# Reading a nanobody interface on a bacterial four helix bundle protein

The starting design is a 122-residue nanobody that sits against the helices of a bacterial four helix bundle protein.

Target: MRKDKLSEQSMNFSIAIIGLVKELKTKKESIICSQIGRSGTSIGANIREAQYAHGKADFIAKLQIALKESNETGYWLELLCKTKYINETQYKELDAMCTSLRVMLISSVNTAKEKQGGAEK

Starting nanobody: EVQLLESGGGEVQPGGSLRLSCAASGSTSDIILMSWYRQAPGKQREWVSTIVPDGVTRYAESVKGRFTISRDNAKNTLYLQMSSLRAEDTAVYYCARLYKGRSDPGRLRRYWGQGTLVTVKP

A model of the two together, with the target as the first chain:
């Protein structure tokens, strides 16, 4: 089975999000912390579910959920920066990772929709 | 163990071009991302650009269309091609790399270069 970059990159992002959650807890931030913990790790979880999808429609649906979670996560990152819970360096790197996932997800969904009426991957 | 060394900085007129390089010593495995940052006098360090291993790039809005990040894996070197330079681009430029831990993949390792100065004359 071919190892894909999307799966690996999303795991790396989830690990970075867990590190962020730990840091926010030391700063007594609990509102955004809970939201970003869920949304940020859900990206990788839905990508993993897509690997076990029951057909192309299910595969696309799982990736679209991951894409939605990546958009929500981007919002929480921006909010954390604008409220000074994270500094600009931390924000920009996490946002770049999140954006990279978003771009890869869009590409994967478009490819899945365009294949010869679903004949092949 | 990983050491990063920037070069290519210098003085340039507005509208000019420079190419920054960041040579790395040490492993090329486990790289999560590579980035350029800059710090103008009296300001906080700001993100400029990132490239991930699959080649996807991202840029700060202030440099989009003028700067290009790239890498040469064979030379273990990260580049920043800067064009249409402006006075506001004057800063010390830093490269950075983020690695996944070898013994503990859940622990991320960050390395910074020492910086190279870019001055755009008014």
């Amino acid at each position: 089975m071919r190892k894909d970059k999307l799966s690996e990159q999303s795991m790396n992002f989830s690990i970075a999000i867990i590190g962020l959650v730990k840091e926010l807890k030391t700063k007594k931030e609990s509102i955004i912390c809970s939201q970003i913990g869920r949304s940020g790790t859900s990206i990788g979880a839905n990508i993993r579910e897509a690997q076990y999808a029951h057909g192309k429609a299910d595969f696309i649906a799982k990736l679209q959920i991951a894409l939605k979670e990546s958009n929500e996560t981007g919002y929480w990152l921006e909010l954390l920066c604008k409220t000074k819970y994270i500094n600009e360096t931390q924000y920009k790197e996490l946002d770049a990772m999140c954006t990279s996932l978003r771009v890869m997800l869009i590409s994967s969904v478009n490819t899945a929709k365009e294949k010869q009426g679903g004949a092949e991957k | 163990e990983v050491q990063l060394l920037e070069s290519g900085g210098g003085e340039v007129q507005p509208g000019g071009s420079l190419r920054l390089s960041c040579a790395a010593s040490g492993s090329t495995s486990d790289i999560i991302l590579m980035s350029w940052y800059r710090q103008a006098p009296g300001k906080q360090r700001e993100w400029v650009s990132t490239i991930v291993p699959d080649g996807v790039t991202r840029y700060a809005e202030s440099v989009k269309g003028r700067f290009t990040i790239s890498r040469d894996n064979a030379k273990n070197t990260l580049y920043l091609q800067m064009s249409s330079l402006r006075a506001e681009d004057t800063a010390v430029y830093y490269c950075a790399r983020l690695y996944k831990g070898r013994s503990d993949p859940g622990r991320l390792r960050r390395y910074w270069g020492q910086g190279t100065l870019v001055t755009v004359k008014p």

Residues are numbered sequentially along each chain, not by an antibody scheme. In CDR1, I32 lies against target N12 and M97, and L33 also meets M97. In CDR2, V56 and R58 rest on target S100 and T99. CDR3 supplies salt bridges from K100 to target E8 and from R110 to target E93, while framework residues Y37 and W47 cover target T89 and K92. All structures and binding outcomes here come from computation, not experiment.

## Step 1: R58Y

Problem: What happens when tyrosine replaces the CDR2 arginine?

Solution: The variant is a poorer predicted binder and is set aside. R58 rests on target T99, whereas the tyrosine variant cannot be placed reliably. A rigid, neutral ring may suit this site less than a flexible, charged chain.

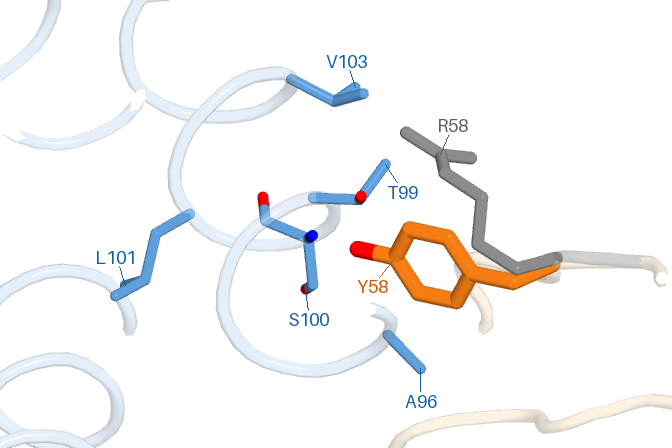
R58Y near target A96, T99 and S100, with the old side chain gray, the new one orange and target residues blue. Here and below, any dashes link polar atoms that lie close in one sampled model; the text follows the consensus of the predictions, so the two can differ.

## Step 2: I32E

Problem: How does glutamate compare with isoleucine in CDR1?

Solution: It is expected to reduce affinity, so the starting design stays. I32 contacts target N12 and M97, and with glutamate no dependable binding arrangement emerges. Placing a charge against the nonpolar methionine is probably costly.

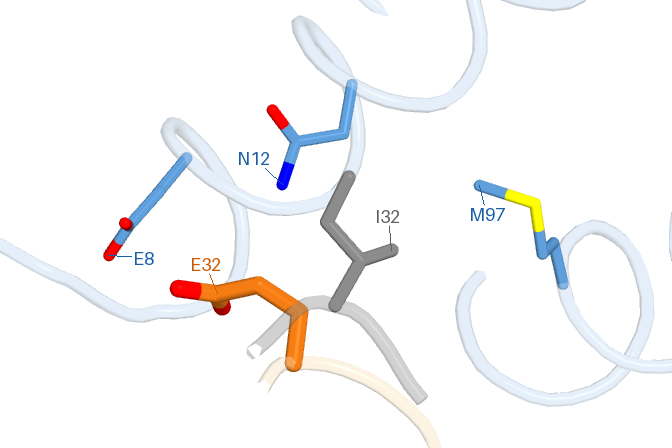
I32E beside target E8, N12 and M97.

## Step 3: D54T

Problem: What follows from exchanging a CDR2 aspartate for threonine?

Solution: This is a far better predicted binder and becomes the best design so far. D54 only grazes target K5 and M104. T54 lies against target S100 and M104 and hydrogen-bonds to S100, while binder V56 gains target A96. A neutral side chain probably gives up its surrounding water more easily than a carboxylate, letting the loop settle closer.

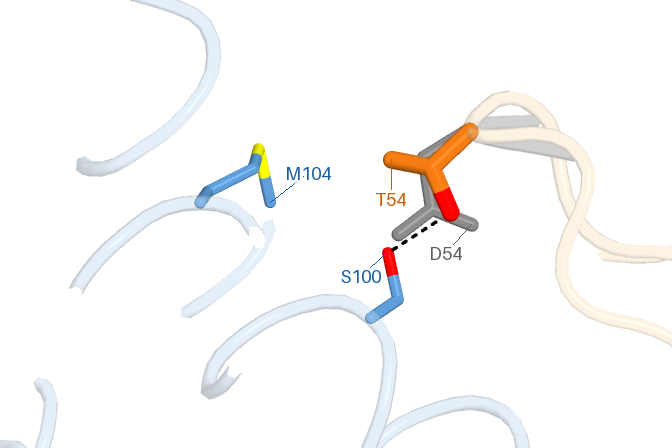
D54T with target S100 and M104.

## Step 4: I32L and L33V

Problem: What does reshaping two hydrophobic CDR1 side chains do?

Solution: The pair is expected to enhance affinity, and both mutations are kept. The partners are unchanged: target N12 and M97 for position 32, E93 and M97 for position 33. Elsewhere, binder D104 gains a salt bridge to target K22, and binder D30 no longer sits near the like-charged target E8, although binder S35 and Y37 lose hydrogen bonds to target E93. Improved electrostatics may contribute, but neither mutation can be credited alone.

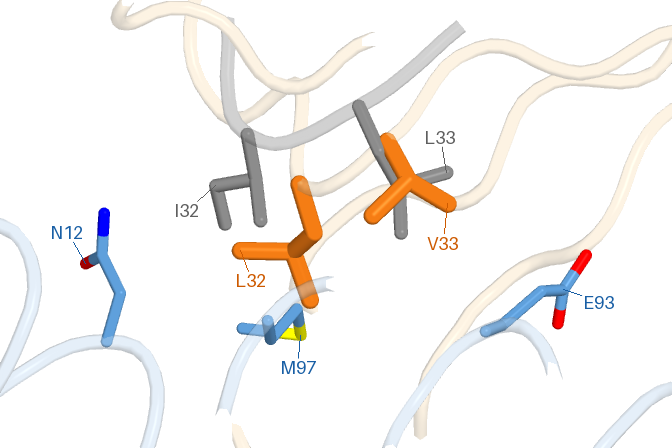
I32L and L33V with target N12, E93 and M97.

## Step 5: P105L and R109E

Problem: How does CDR3 respond to replacing a proline and reversing a charge?

Solution: The result is a far poorer predicted binder and is dropped. P105 contacts target I15, whereas L105 makes a backbone hydrogen bond to target K22. Binder D104 loses its bridge to K22, and binder R110 leaves target T89. Position 109 has no stable target partner either way, so any effect there is probably indirect.

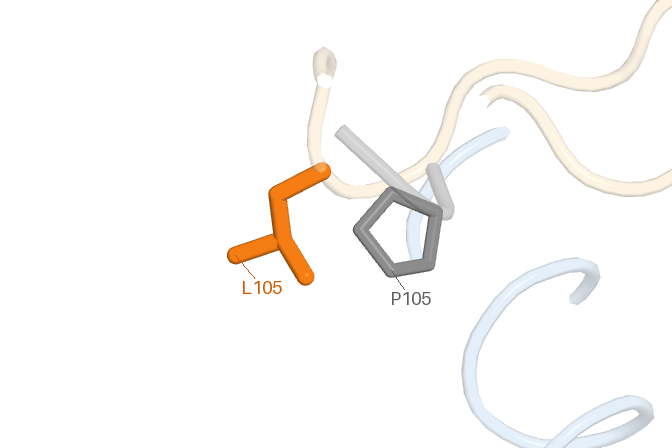
P105L, with no target residue near enough to draw.

## Step 6: V52L and R110T

Problem: What if CDR2 takes a larger leucine while a CDR3 arginine becomes threonine?

Solution: These mutations are expected to reduce affinity sharply, and neither is kept. V52 fits against target A96 and S100, while R110 lies on target T89 and pairs with E93. The variant has no trustworthy placement. Crowding, loss of the salt bridge, or both could be responsible.

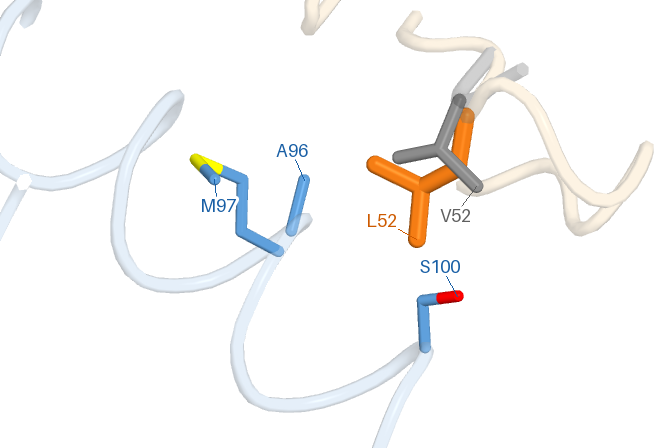
V52L near target A96, M97 and S100.

## Step 7: P105F

Problem: How does phenylalanine fare in place of the CDR3 proline?

Solution: It gives a poorer predicted binder, so proline stays. The contact with target I15 disappears, the ring finds no lasting partner, and binder D104 again loses target K22. Together with step 5, this suggests that proline helps hold a useful loop shape.

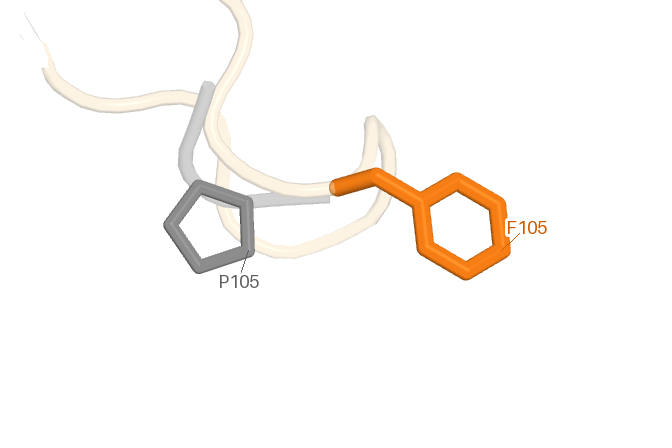
P105F, with no target residue within drawing range.

## Step 8: P53N

Problem: What is the effect of changing the CDR2 proline to asparagine?

Solution: The mutation is expected to enhance affinity greatly and is carried forward. P53 brushes target Q9, and N53 only brushes Q9 and N12. Binder T50, D104 and L108 even lose their respective target partners A96, K22 and A16, so the contacts do not explain the gain. A less constrained backbone is one possibility.

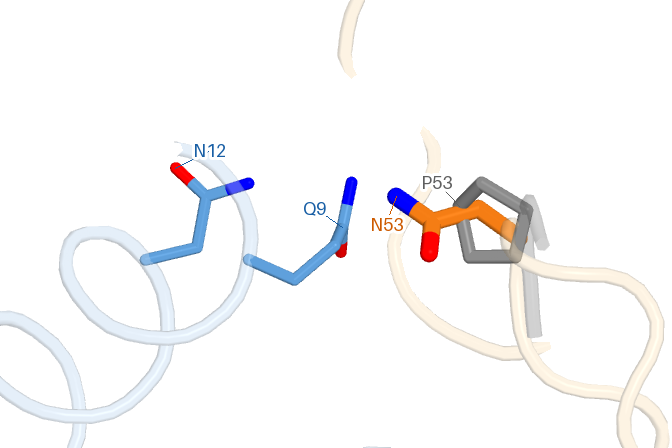
P53N beside target Q9 and N12.

## Step 9: N53E and G106W

Problem: What comes of a glutamate in CDR2 and a tryptophan in CDR3?

Solution: This is a much poorer predicted binder than the best design so far, which stands. N53 and G106 hardly reach the target. E53 forms a salt bridge to target K5 and a hydrogen bond to Q9, and W106 meets target I18 and K22. However, binder T54 loses K5 and Q9, and binder V52 loses target S100. The new contacts may come at the expense of more useful ones.

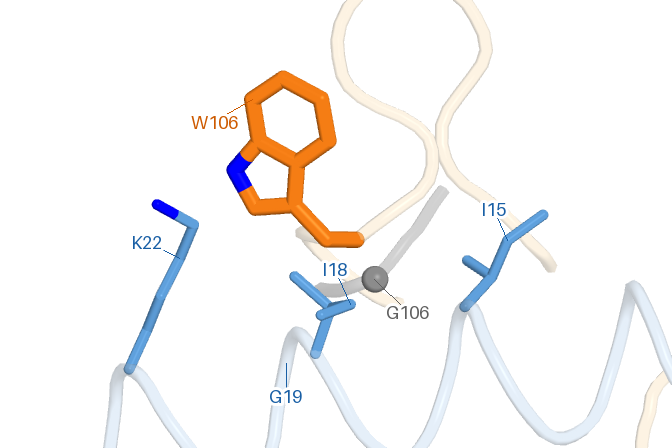
G106W with target I15, I18, G19 and K22.

## Step 10: L32N and V56L

Problem: What happens with a polar residue in CDR1 and a larger one in CDR2?

Solution: A large reduction in affinity is expected, and both are discarded. L32 covers target N12 and M97, and V56 meets target S100, but the variant's position is uncertain. Asparagine may match methionine poorly, or L56 may crowd the helix.

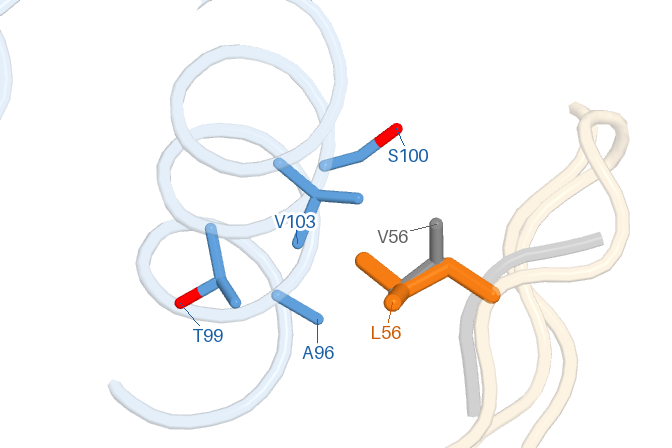
V56L near target A96, T99, S100 and V103.

## Step 11: L32Q and V52A

Problem: How does glutamine in CDR1 combine with alanine in CDR2?

Solution: They make a far poorer predicted binder and are not retained. Q32 gives up target N12 and M97 and merely skims Q9, while A52 scarcely reaches valine's target partners, A96 and S100. The nanobody shifts, and its V33 also loses M97. Weakened hydrophobic packing is a likely cause, though each mutation's share is unknown.

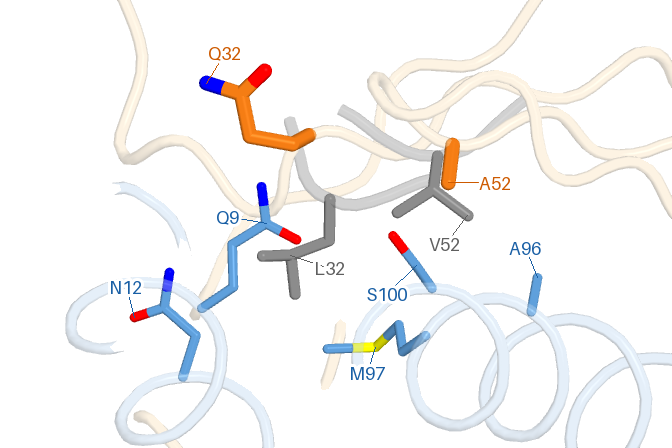
L32Q and V52A with target Q9, N12, A96, M97 and S100.

## Step 12: R58Y and K100H

Problem: What if positive side chains in CDR2 and CDR3 both become rings?

Solution: The pair is expected to reduce affinity strongly and is rejected. By now R58 forms a salt bridge with target D95 and a hydrogen bond to T99, while binder K100 hydrogen-bonds to target N12. No reliable complex emerges for the variant. The rings probably lack the charge or reach for these interactions.

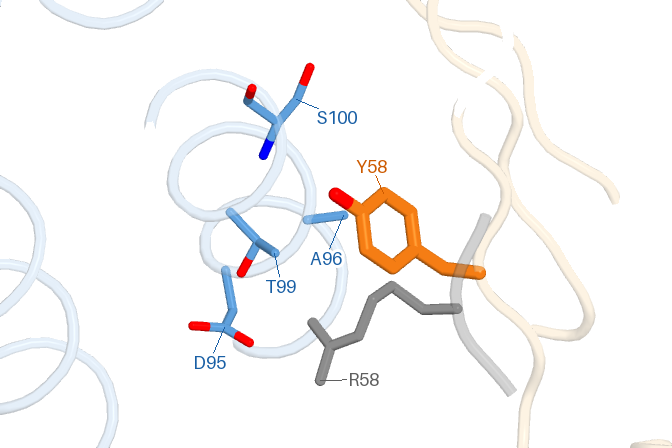
R58Y beside target D95, A96, T99 and S100.

## Step 13: R110N

Problem: How does asparagine compare with this CDR3 arginine?

Solution: The variant is a much poorer predicted binder, so arginine remains. R110 lies along target T89 and pairs with E93, and with asparagine the nanobody has no clear placement. This single mutation shows that the position matters, probably because a short, neutral amide cannot replace the salt bridge.

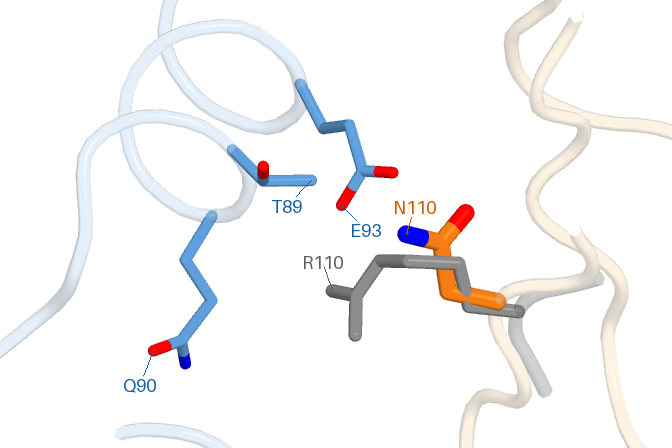
R110N near target T89, Q90 and E93.

## Step 14: L32M

Problem: What does an unbranched hydrophobic side chain do in CDR1?

Solution: Methionine is expected to reduce affinity, and leucine stays. Both contact target N12 and M97, so the partners do not explain the difference. The more flexible methionine may cost more to hold in place.

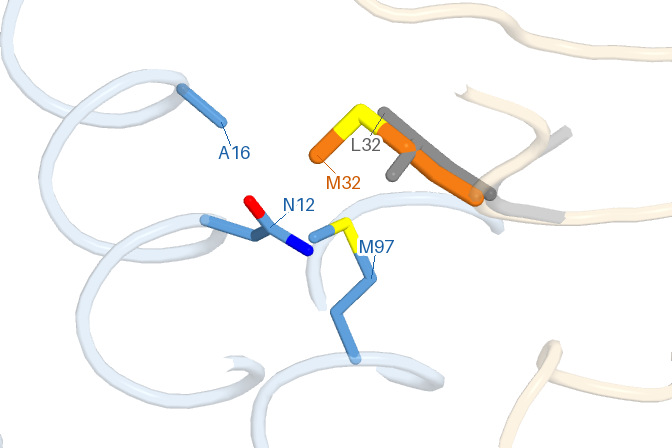
L32M with target N12, A16 and M97.

## Step 15: T54N

Problem: What follows from trading a hydroxyl for an amide in CDR2?

Solution: Predicted affinity is about unchanged, and threonine is retained. T54 contacts target K5 and Q9 and hydrogen-bonds to S100. N54 keeps only Q9, but binder T50, D104 and L108 regain the partners lost in step 8. The hydrogen bond thus seems dispensable, and the gain in step 3 may owe more to removing aspartate's charge.

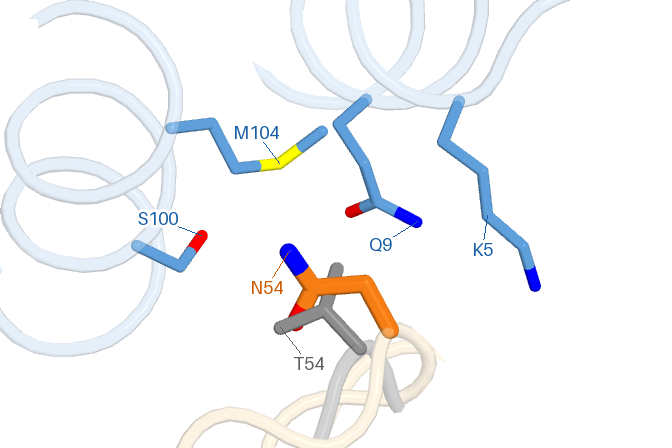
T54N with target K5, Q9, S100 and M104.

## What this target wants from a binder

The best design overall comes from step 8. It carries I32L, L33V, P53N and D54T and is a far better predicted binder than the start.

Final nanobody: EVQLLESGGGEVQPGGSLRLSCAASGSTSDILVMSWYRQAPGKQREWVSTIVNTGVTRYAESVKGRFTISRDNAKNTLYLQMSSLRAEDTAVYYCARLYKGRSDPGRLRRYWGQGTLVTVKP

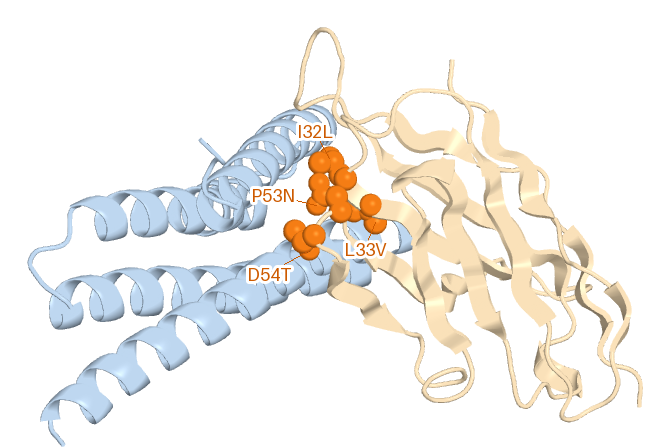
The final complex, with the target pale blue, the binder pale orange and side chains that differ from the start as orange spheres.

The predictions favor branched hydrophobic residues at binder positions 32 and 33 against target M97, with valines at 52 and 56 near target S100. They favor asparagine over proline at 53, and a small, neutral polar residue at 54. Binder arginines 58 and 110 complement target D95 and E93, supported by binder K100 at target N12 and by framework Y37 and W47 at target T89 and K92.

The predictions disfavor glutamate or methionine at binder position 32, aspartate at 54, and the tested replacements of R58, P105 and R110. Amides at 32 and resized side chains at 52 or 56 also look risky, though they appear only in paired mutations. Above all, additional contacts do not guarantee higher predicted affinity.